The target is a DUF4276 family protein from Clostridium algidicarnis.

Target sequence: MIESWFFYDLEGICDYIGLAYTDSLQRTYSNPERLTHKELQGLFRKGTRRQHYIKGEKSFLEKLDIDKIQRKCTALKEGIHMIKEDFGLG

Starting minibinder: MASFRRLLFSENPENAFIALVLLGAKDPSKFSKELKKLIDIASDFLNNDEPDDIIREEILEAYDDALEYAASANQ

Predicted complex (target, then binder):
């Protein structure tokens, strides 16, 4: 589930929603493979900017560190690599 | 025949769409007009949560258009 992958950049999520990136949050969300869109929606409610999670919203996705995420997500890494090769985006 | 077609018509087509949108978010200054259009289409698909064949073919056509444009540019 793609929402699980976003948790590999928990700091980026916290920055987007205006939430402090604490050790407590890191422990709560320490195993992204067990997390779903429900956990992400719940985390968004904790943020100070009162944002709702919208799947595919560019403003959220632009805040994420794609390099962090793709190191842990082989399928995503392969997809990004294919697109970079096709368009010469080194 | 492109690897992207295989990914787009796989059991997990969301992987293709999210790869496009995440890549587009990282360095948009290098992207052609046609690649930006493709990224917008992929984002709309993710927002609608409707994985149908018409949307996948539209994205594939936009992908091919973006490749043709990139090949014709100085890059």
């Amino acid at each position: 589930m793609i929402e699980s992958w976003f948790f590999y950049d928990l700091e980026g999520i916290c920055d987007y929603i205006g939430l402090a990136y604490t050790d407590s949050l890191q422990r709560t969300y320490s195993n992204p493979e067990r997390l779903t869109h429900k956990e992400l929606q719940g985390l968004f409610r904790k943020g100070t900017r009162r944002q709702h999670y919208i799947k595919g919203e560019k403003s959220f996705l632009e805040k994420l560190d794609i390099d962090k995420i793709q190191r842990k997500c082989t399928a995503l890494k392969e997809g990004i690599h294919m697109i970079k090769e096709d368009f010469g985006l080194g | 025949m492109a690897s992207f077609r295989r990914l787009l018509f796989s059991e997990n087509p969301e992987n293709a769409f999210i790869a496009l949108v995440l890549l587009g978010a990282k360095d948009p200054s290098k992207f052609s007009k046609e690649l930006k259009k493709l990224i917008d289409i992929a984002s709309d698909f993710l927002n609608n949560d409707e994985p149908d064949d018409i949307i996948r073919e539209e994205i594939l056509e936009a992908y091919d258009d973006a490749l043709e444009y990139a090949a014709s540019a100085n890059q």

Every structure and outcome here is computed rather than measured.

Problem: Binder Ile18, in helix 2, rests against target Ile2, Trp5, Phe6 and Leu61. What consequence does mutating isoleucine 18 to methionine have for predicted binding?

Solution: Predicted binding becomes stronger, making this design the parent, the best so far and the base for further mutations. Met18 touches the same residues; its flexible chain may fit this hydrophobic patch better.

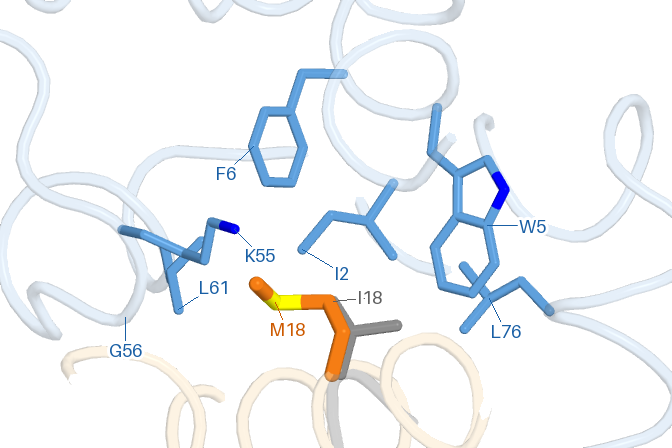
Isoleucine 18 (gray) to methionine (orange), with target residues in blue, including Ile2, Trp5, Phe6 and Leu61. Only one of the repeated predictions is pictured each time, with dashes for its possible hydrogen bonds; only those that persist from model to model count as bonds in the text.

Problem: Binder Lys26 (helix 2) touches target Ile66 and hydrogen-bonds to the target's Leu64 backbone, while binder Leu38 (helix 3) meets target Phe87. How does mutating lysine 26 to glutamate and leucine 38 to valine alter recognition?

Solution: Predicted recognition worsens sharply, and the parent stays. The binder cannot be placed reliably, so contacts cannot show whether charge reversal or the shorter side chain is responsible.

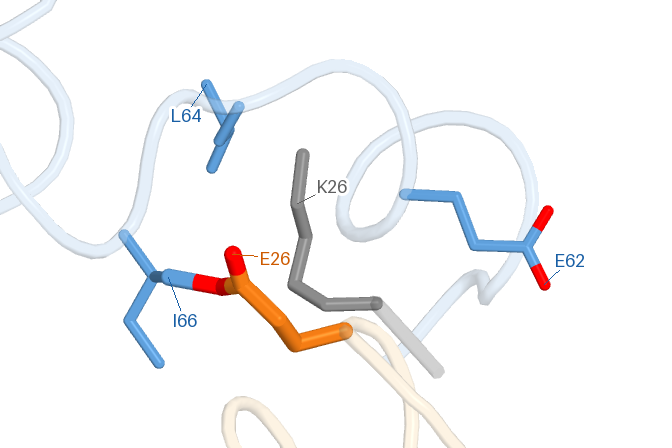
Lysine 26 to glutamate, with target Glu62, Leu64 and Ile66.

Problem: Binder Leu23 (helix 2) lies against target Ile83. Is binding preserved, improved or reduced after mutating leucine 23 to glutamate?

Solution: Predicted binding is greatly reduced, and the mutation is dropped. No dependable complex emerges, plausibly because a charge is costly to bury against a hydrophobic surface.

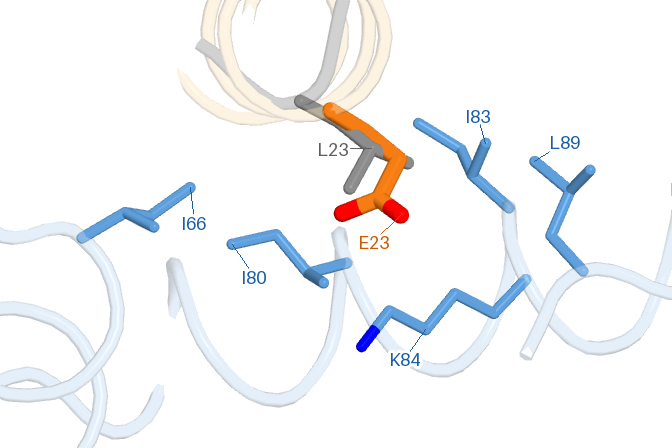
Leucine 23 to glutamate, with target Ile80, Ile83 and Lys84.

Problem: Binder Ala25 (helix 2) touches target Leu61 and Glu62, and binder Leu35 (helix 3) touches target Phe87. Does mutating alanine 25 to arginine and leucine 35 to valine lose or gain affinity?

Solution: The design loses much predicted affinity and is set aside. Its placement is uncertain. Arginine may be too long or polar here, or valine too short to reach target Phe87.

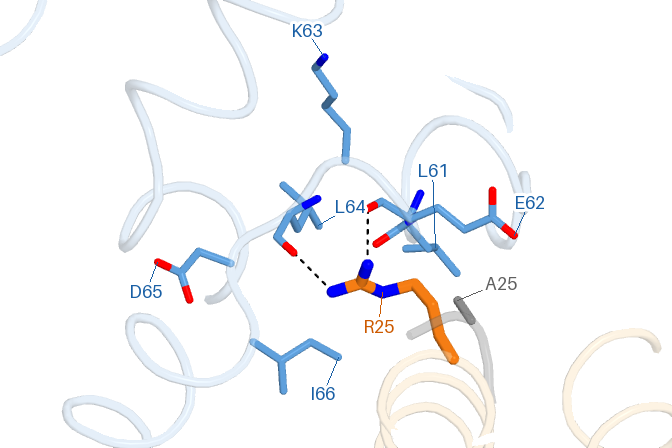
Alanine 25 to arginine, with target Leu61, Glu62 and Ile66.

Problem: Binder Asn15 (helix 2) contacts target Trp5, and binder Asn47 (helix 3) grazes target Ile54 and Lys55. True or false: mutating asparagine 15 to glutamate and asparagine 47 to lysine boosts predicted affinity.

Solution: True, predicted affinity goes up, and both mutations join the parent. Glu15 touches target Ile2 as well as Trp5, Lys47 meets target Gly56, and binder Asp49 gains a salt bridge to target Lys55. Either mutation could be responsible.

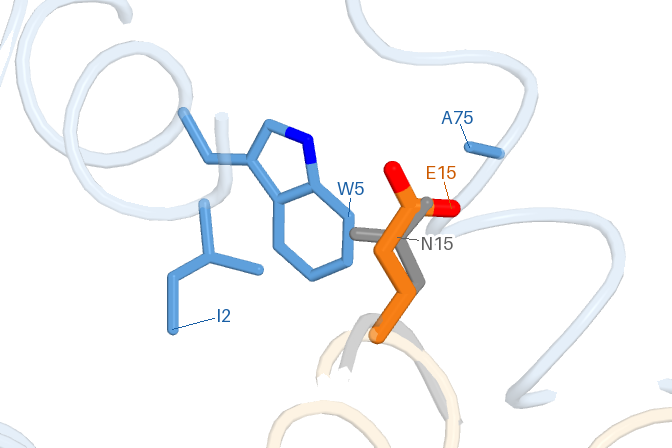
Asparagine 15 to glutamate, with target Ile2, Trp5 and Ala75.

Problem: Binder Ala2, in a loop, brushes target Asp86; binder Tyr63 (helix 4) hydrogen-bonds to that aspartate and touches target Phe87. Would mutating alanine 2 to valine and tyrosine 63 to leucine make binding worse or better?

Solution: Far worse, by prediction, so the parent stands. No trustworthy arrangement is found. Leucine cannot supply tyrosine's hydrogen bond, a possible cause, though valine may contribute.

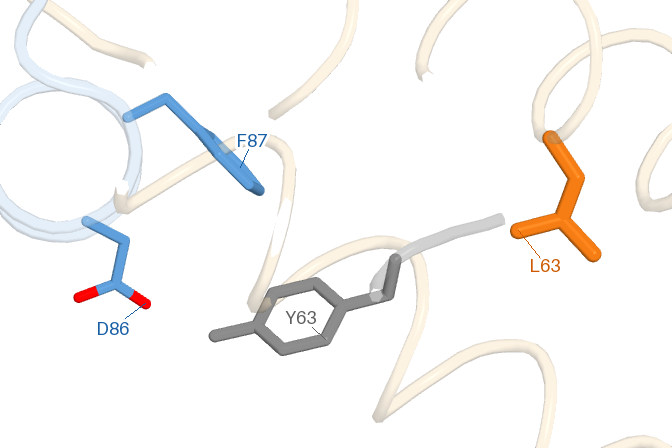
Tyrosine 63 to leucine, overlaid on the parent's pose, with target Asp86 and Phe87.

Problem: Binder Glu14 (helix 2) touches target Ile2 and forms a salt bridge with target Lys55; binder Leu67 (helix 4) contacts target Asp86 and Phe87. What does mutating glutamate 14 to methionine and leucine 67 to lysine do to binding?

Solution: Predicted binding becomes much weaker, and neither is kept. Met14 retains target Ile2 but loses Lys55, while Lys67 keeps leucine's contacts and adds a salt bridge to target Asp86. The new ion pair may not repay losing the old one or placing a charge beside target Phe87.

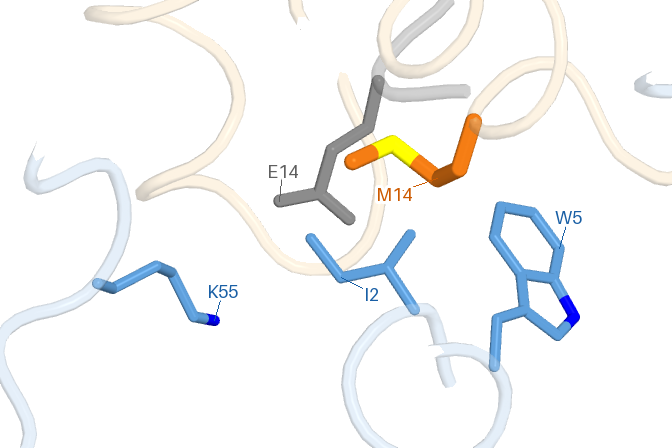
Glutamate 14 to methionine, with target Ile2, Trp5 and Lys55.

Problem: Binder Ser3 (helix 1) sits against target Met82. How does mutating serine 3 to arginine alter recognition?

Solution: Modelled recognition worsens greatly, leaving the parent in place. Arg3 keeps that contact and pairs with target Glu85, but binder Phe4, Glu15 and Leu38 lose target Ile83, Ile2 and Phe87 respectively. Accommodating arginine may disturb packing elsewhere.

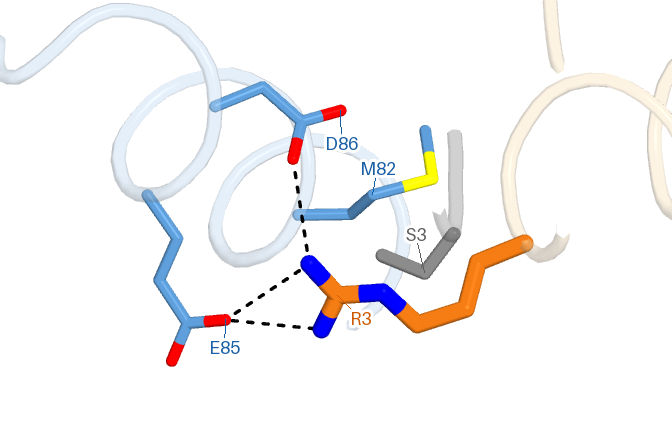
Serine 3 to arginine, with target Met82, Glu85 and Asp86.

Problem: Binder Asp40 (helix 3) forms a salt bridge with target Lys58, and binder Ala70 (helix 4) touches target Phe87. Is binding preserved, improved or reduced after mutating aspartate 40 to glutamate and alanine 70 to aspartate?

Solution: Predicted binding is reduced, and both are discarded. Glu40 finds no lasting partner, while Asp70 holds a charge against the ring of target Phe87. Either could be costly.

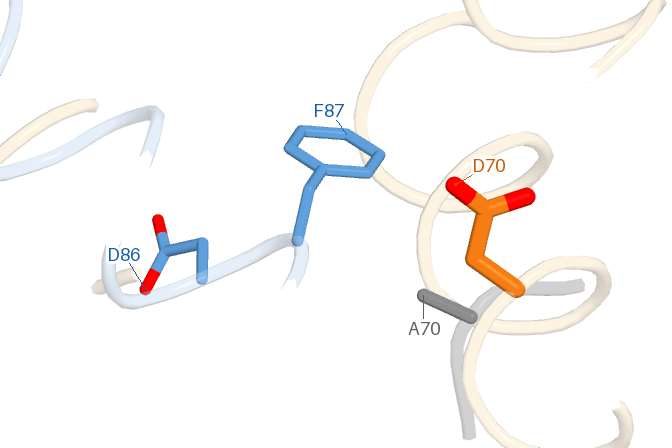
Alanine 70 to aspartate, with target Asp86 and Phe87.

Problem: Binder Phe4 (helix 1) lies on target Met82 and Ile83, and its backbone hydrogen-bonds to target Asp86. Does mutating phenylalanine 4 to lysine lose or gain affinity?

Solution: The design loses predicted affinity, so Phe4 stays. Lys4 makes no stable contact, and binder Ser3 loses target Met82, suggesting that the ring anchors this end of the helix.

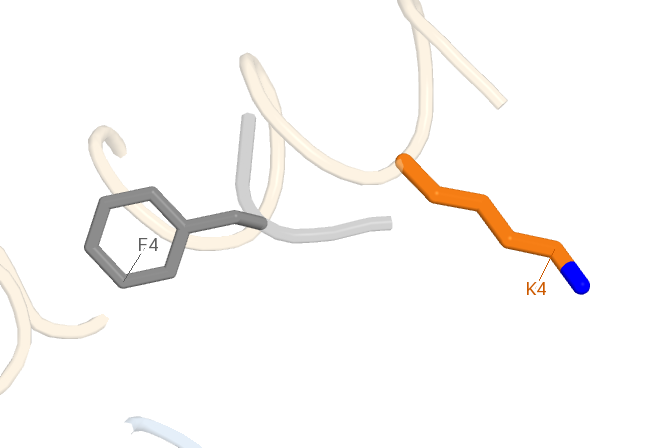
Phenylalanine 4 to lysine, with the parent overlaid on the new pose and no target residue near enough to draw.

Problem: The binder's loop residue Ala2 only skims target Asp86. True or false: mutating alanine 2 to serine boosts predicted affinity.

Solution: False; predicted affinity stays about level, and the parent is retained. Ser2 hydrogen-bonds to target Asp86, but this may merely replace bonds to water.

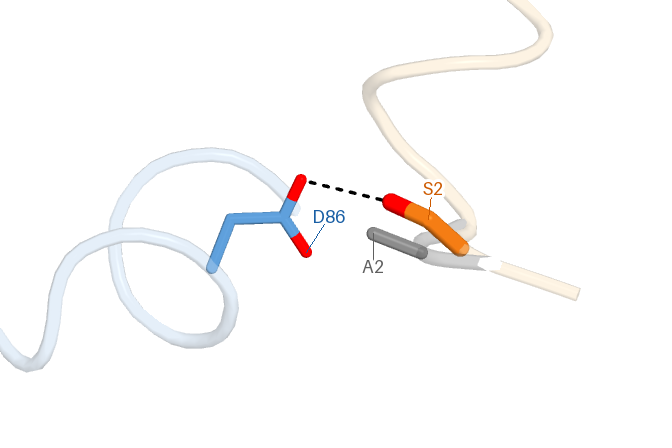
Alanine 2 to serine, with target Asp86.

Problem: Binder Ala25 (helix 2) contacts target Leu61 and Glu62, and binder Leu67 (helix 4) contacts target Asp86 and Phe87. Would mutating alanine 25 to isoleucine and leucine 67 to tyrosine make binding worse or better?

Solution: Better, as computed, and this becomes the parent. Ile25 additionally reaches target Ile66, while Tyr67 touches only target Asp86. Binder Phe4 gains packing against that aspartate, and binder Arg5 a backbone hydrogen bond to it. Fuller hydrophobic packing may help, but neither mutation is tested alone.

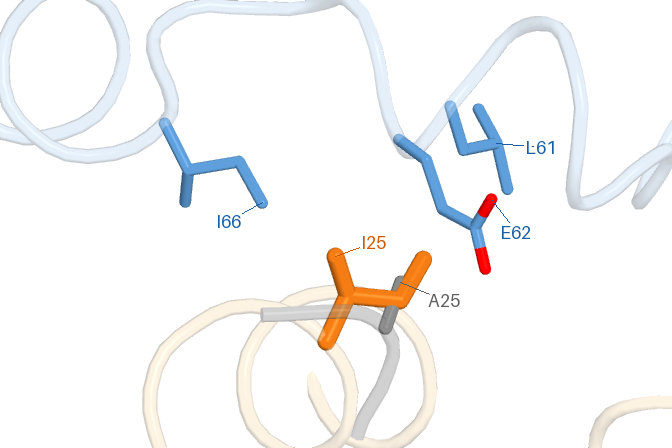
Alanine 25 to isoleucine, with target Leu61, Glu62 and Ile66.

Problem: Binder Leu20 (helix 2) touches target Ile83, whereas binder Ala42 (helix 3) has no regular target partner. What consequence does mutating leucine 20 to phenylalanine and alanine 42 to serine have for binding?

Solution: Predicted binding becomes far weaker, and the parent remains. Phe20 touches target Ile83 and Phe87, binder Leu38 loses target Phe87, and Ser42 stays unengaged. The larger ring may crowd its neighbours, though serine could affect the binder's fold.

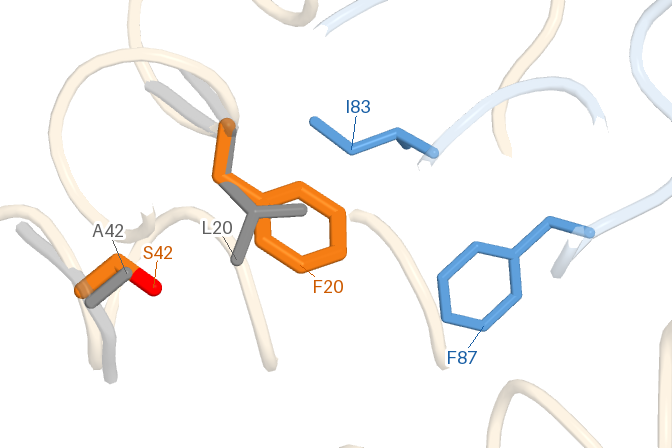
Leucine 20 to phenylalanine and alanine 42 to serine, with target Ile83 and Phe87.

Problem: Binder Ala16 (helix 2) makes no consistent target contact, and binder Ser43 (helix 3) grazes target Gly56 and Lys58. How does mutating alanine 16 to glycine and serine 43 to leucine alter recognition?

Solution: Predicted recognition is essentially unchanged, and neither is adopted. Gly16 remains without a partner, while Leu43 rests on target Gly56, which probably offers little surface to bury.

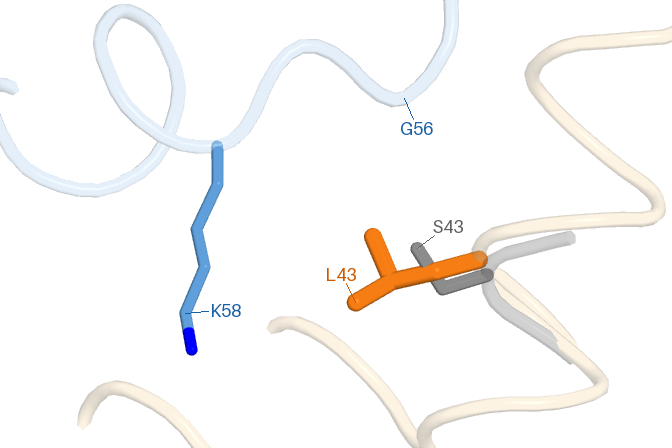
Serine 43 to leucine, with target Gly56 and Lys58.

Problem: Binder Leu23 (helix 2) now touches target Ile80 and Ile83. Is binding preserved, improved or reduced after mutating leucine 23 to alanine?

Solution: Predicted binding is roughly preserved, and the parent keeps leucine. Ala23 hardly reaches either isoleucine, so the earlier glutamate result probably reflects added charge more than lost packing.

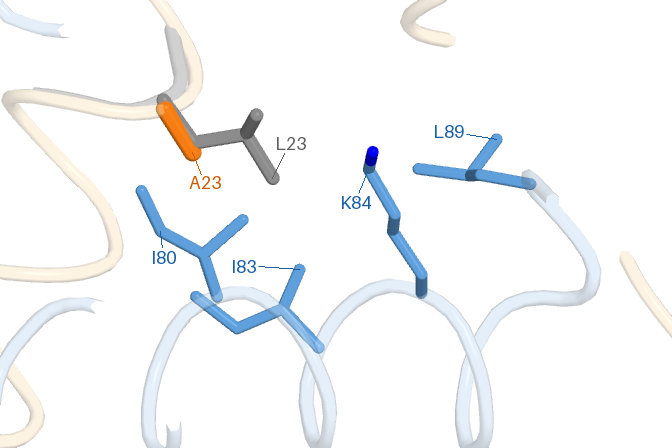
Leucine 23 to alanine, with target Ile80, Ile83, Lys84 and Leu89.

Problem: In helix 2, binder Leu20 contacts target Ile83, while binder Lys26 touches target Ile66, pairs with target Asp67 and lies near the like-charged target Lys84. Does mutating leucine 20 to phenylalanine and lysine 26 to alanine lose or gain affinity?

Solution: Computed affinity falls steeply, and both are dropped. Phe20 again adds target Phe87; Ala26 keeps target Ile66 but lacks the salt bridge. Two poor designs share Phe20, making it suspect, although the missing bridge may matter too.

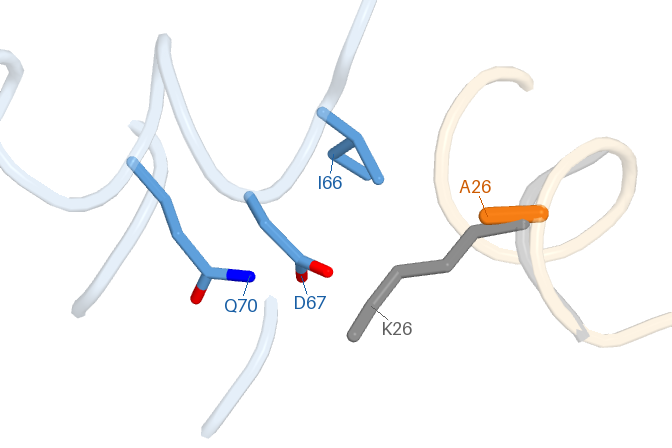
Lysine 26 to alanine, with target Ile66, Asp67 and Gln70.

Problem: In the binder's loops, Ala2 brushes target Asp86 and Asp52 has no settled target contact. True or false: mutating alanine 2 to threonine and aspartate 52 to serine boosts predicted affinity.

Solution: False; predicted affinity stays about level, and the parent stands. Thr2 and Ser52 engage the target no more than their predecessors, suggesting that both positions are peripheral.

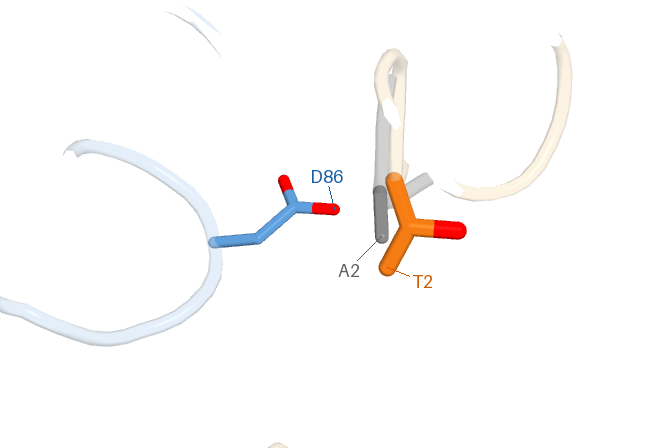
Alanine 2 to threonine, with target Asp86.

Problem: Binder Glu15 (helix 2) lies against target Ile2 and Trp5. Would mutating glutamate 15 to leucine make binding worse or better?

Solution: Worse, in the prediction, so Glu15 stays. Leu15 touches only target Trp5, like the original asparagine. Reaching target Ile2 may matter more here than being hydrophobic.

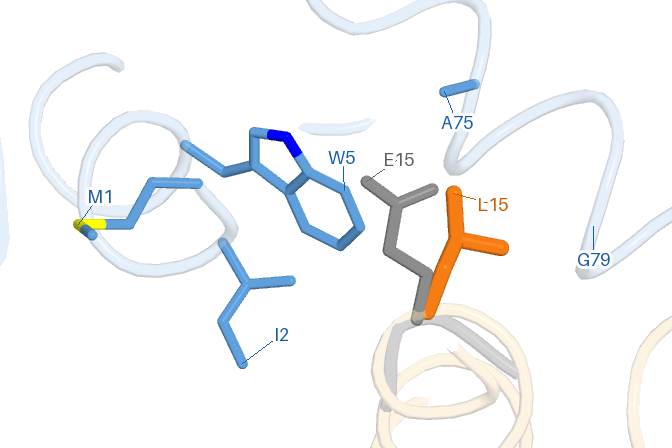
Glutamate 15 to leucine, with target Ile2, Trp5 and Ala75.

The best design overall combines isoleucine 18 to methionine, asparagine 15 to glutamate, asparagine 47 to lysine, alanine 25 to isoleucine and leucine 67 to tyrosine. It is predicted to bind far better than the start, with a confidently modelled interface.

Final sequence: MASFRRLLFSENPEEAFMALVLLGIKDPSKFSKELKKLIDIASDFLKNDEPDDIIREEILEAYDDAYEYAASANQ

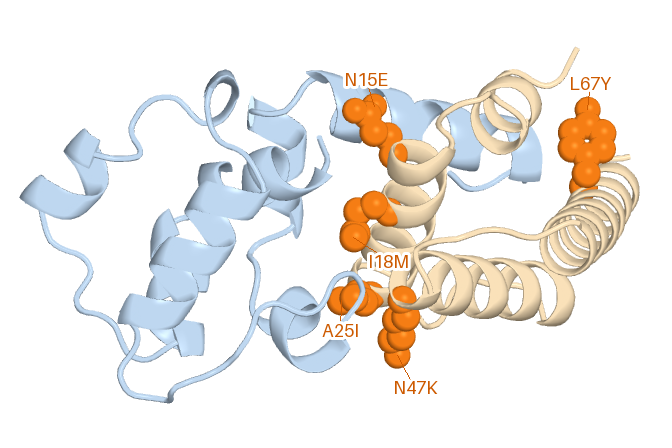
The final complex, with the target pale blue, the binder pale orange and side chains that differ from the start as orange spheres.

The predictions favor a largely hydrophobic face on binder helix 2. Met18 lies on target Ile2, Trp5, Phe6 and Leu61, binder Leu22 and Ile25 cover target Leu61 and Ile66, and binder Leu20 meets target Ile83. Binder position 23 accepts leucine or alanine. From the other helices, binder Phe4 covers target Met82 and Ile83, while binder Leu35, Leu38, Tyr63 and Ala70 surround target Phe87.

Around this core, the favored designs keep binder Glu14 paired with target Lys55, binder Glu15 against target Ile2 and Trp5, binder Lys26 near target Asp67, and binder Tyr63 hydrogen-bonded to target Asp86. The predictions disfavor arginine at binder position 3, lysine at 4, leucine at 15 and glutamate at 23. Paired mutations also caution, less firmly, against phenylalanine at 20 and against shortening or charging the side chains around target Phe87. An added salt bridge or hydrogen bond does not by itself ensure better predicted binding.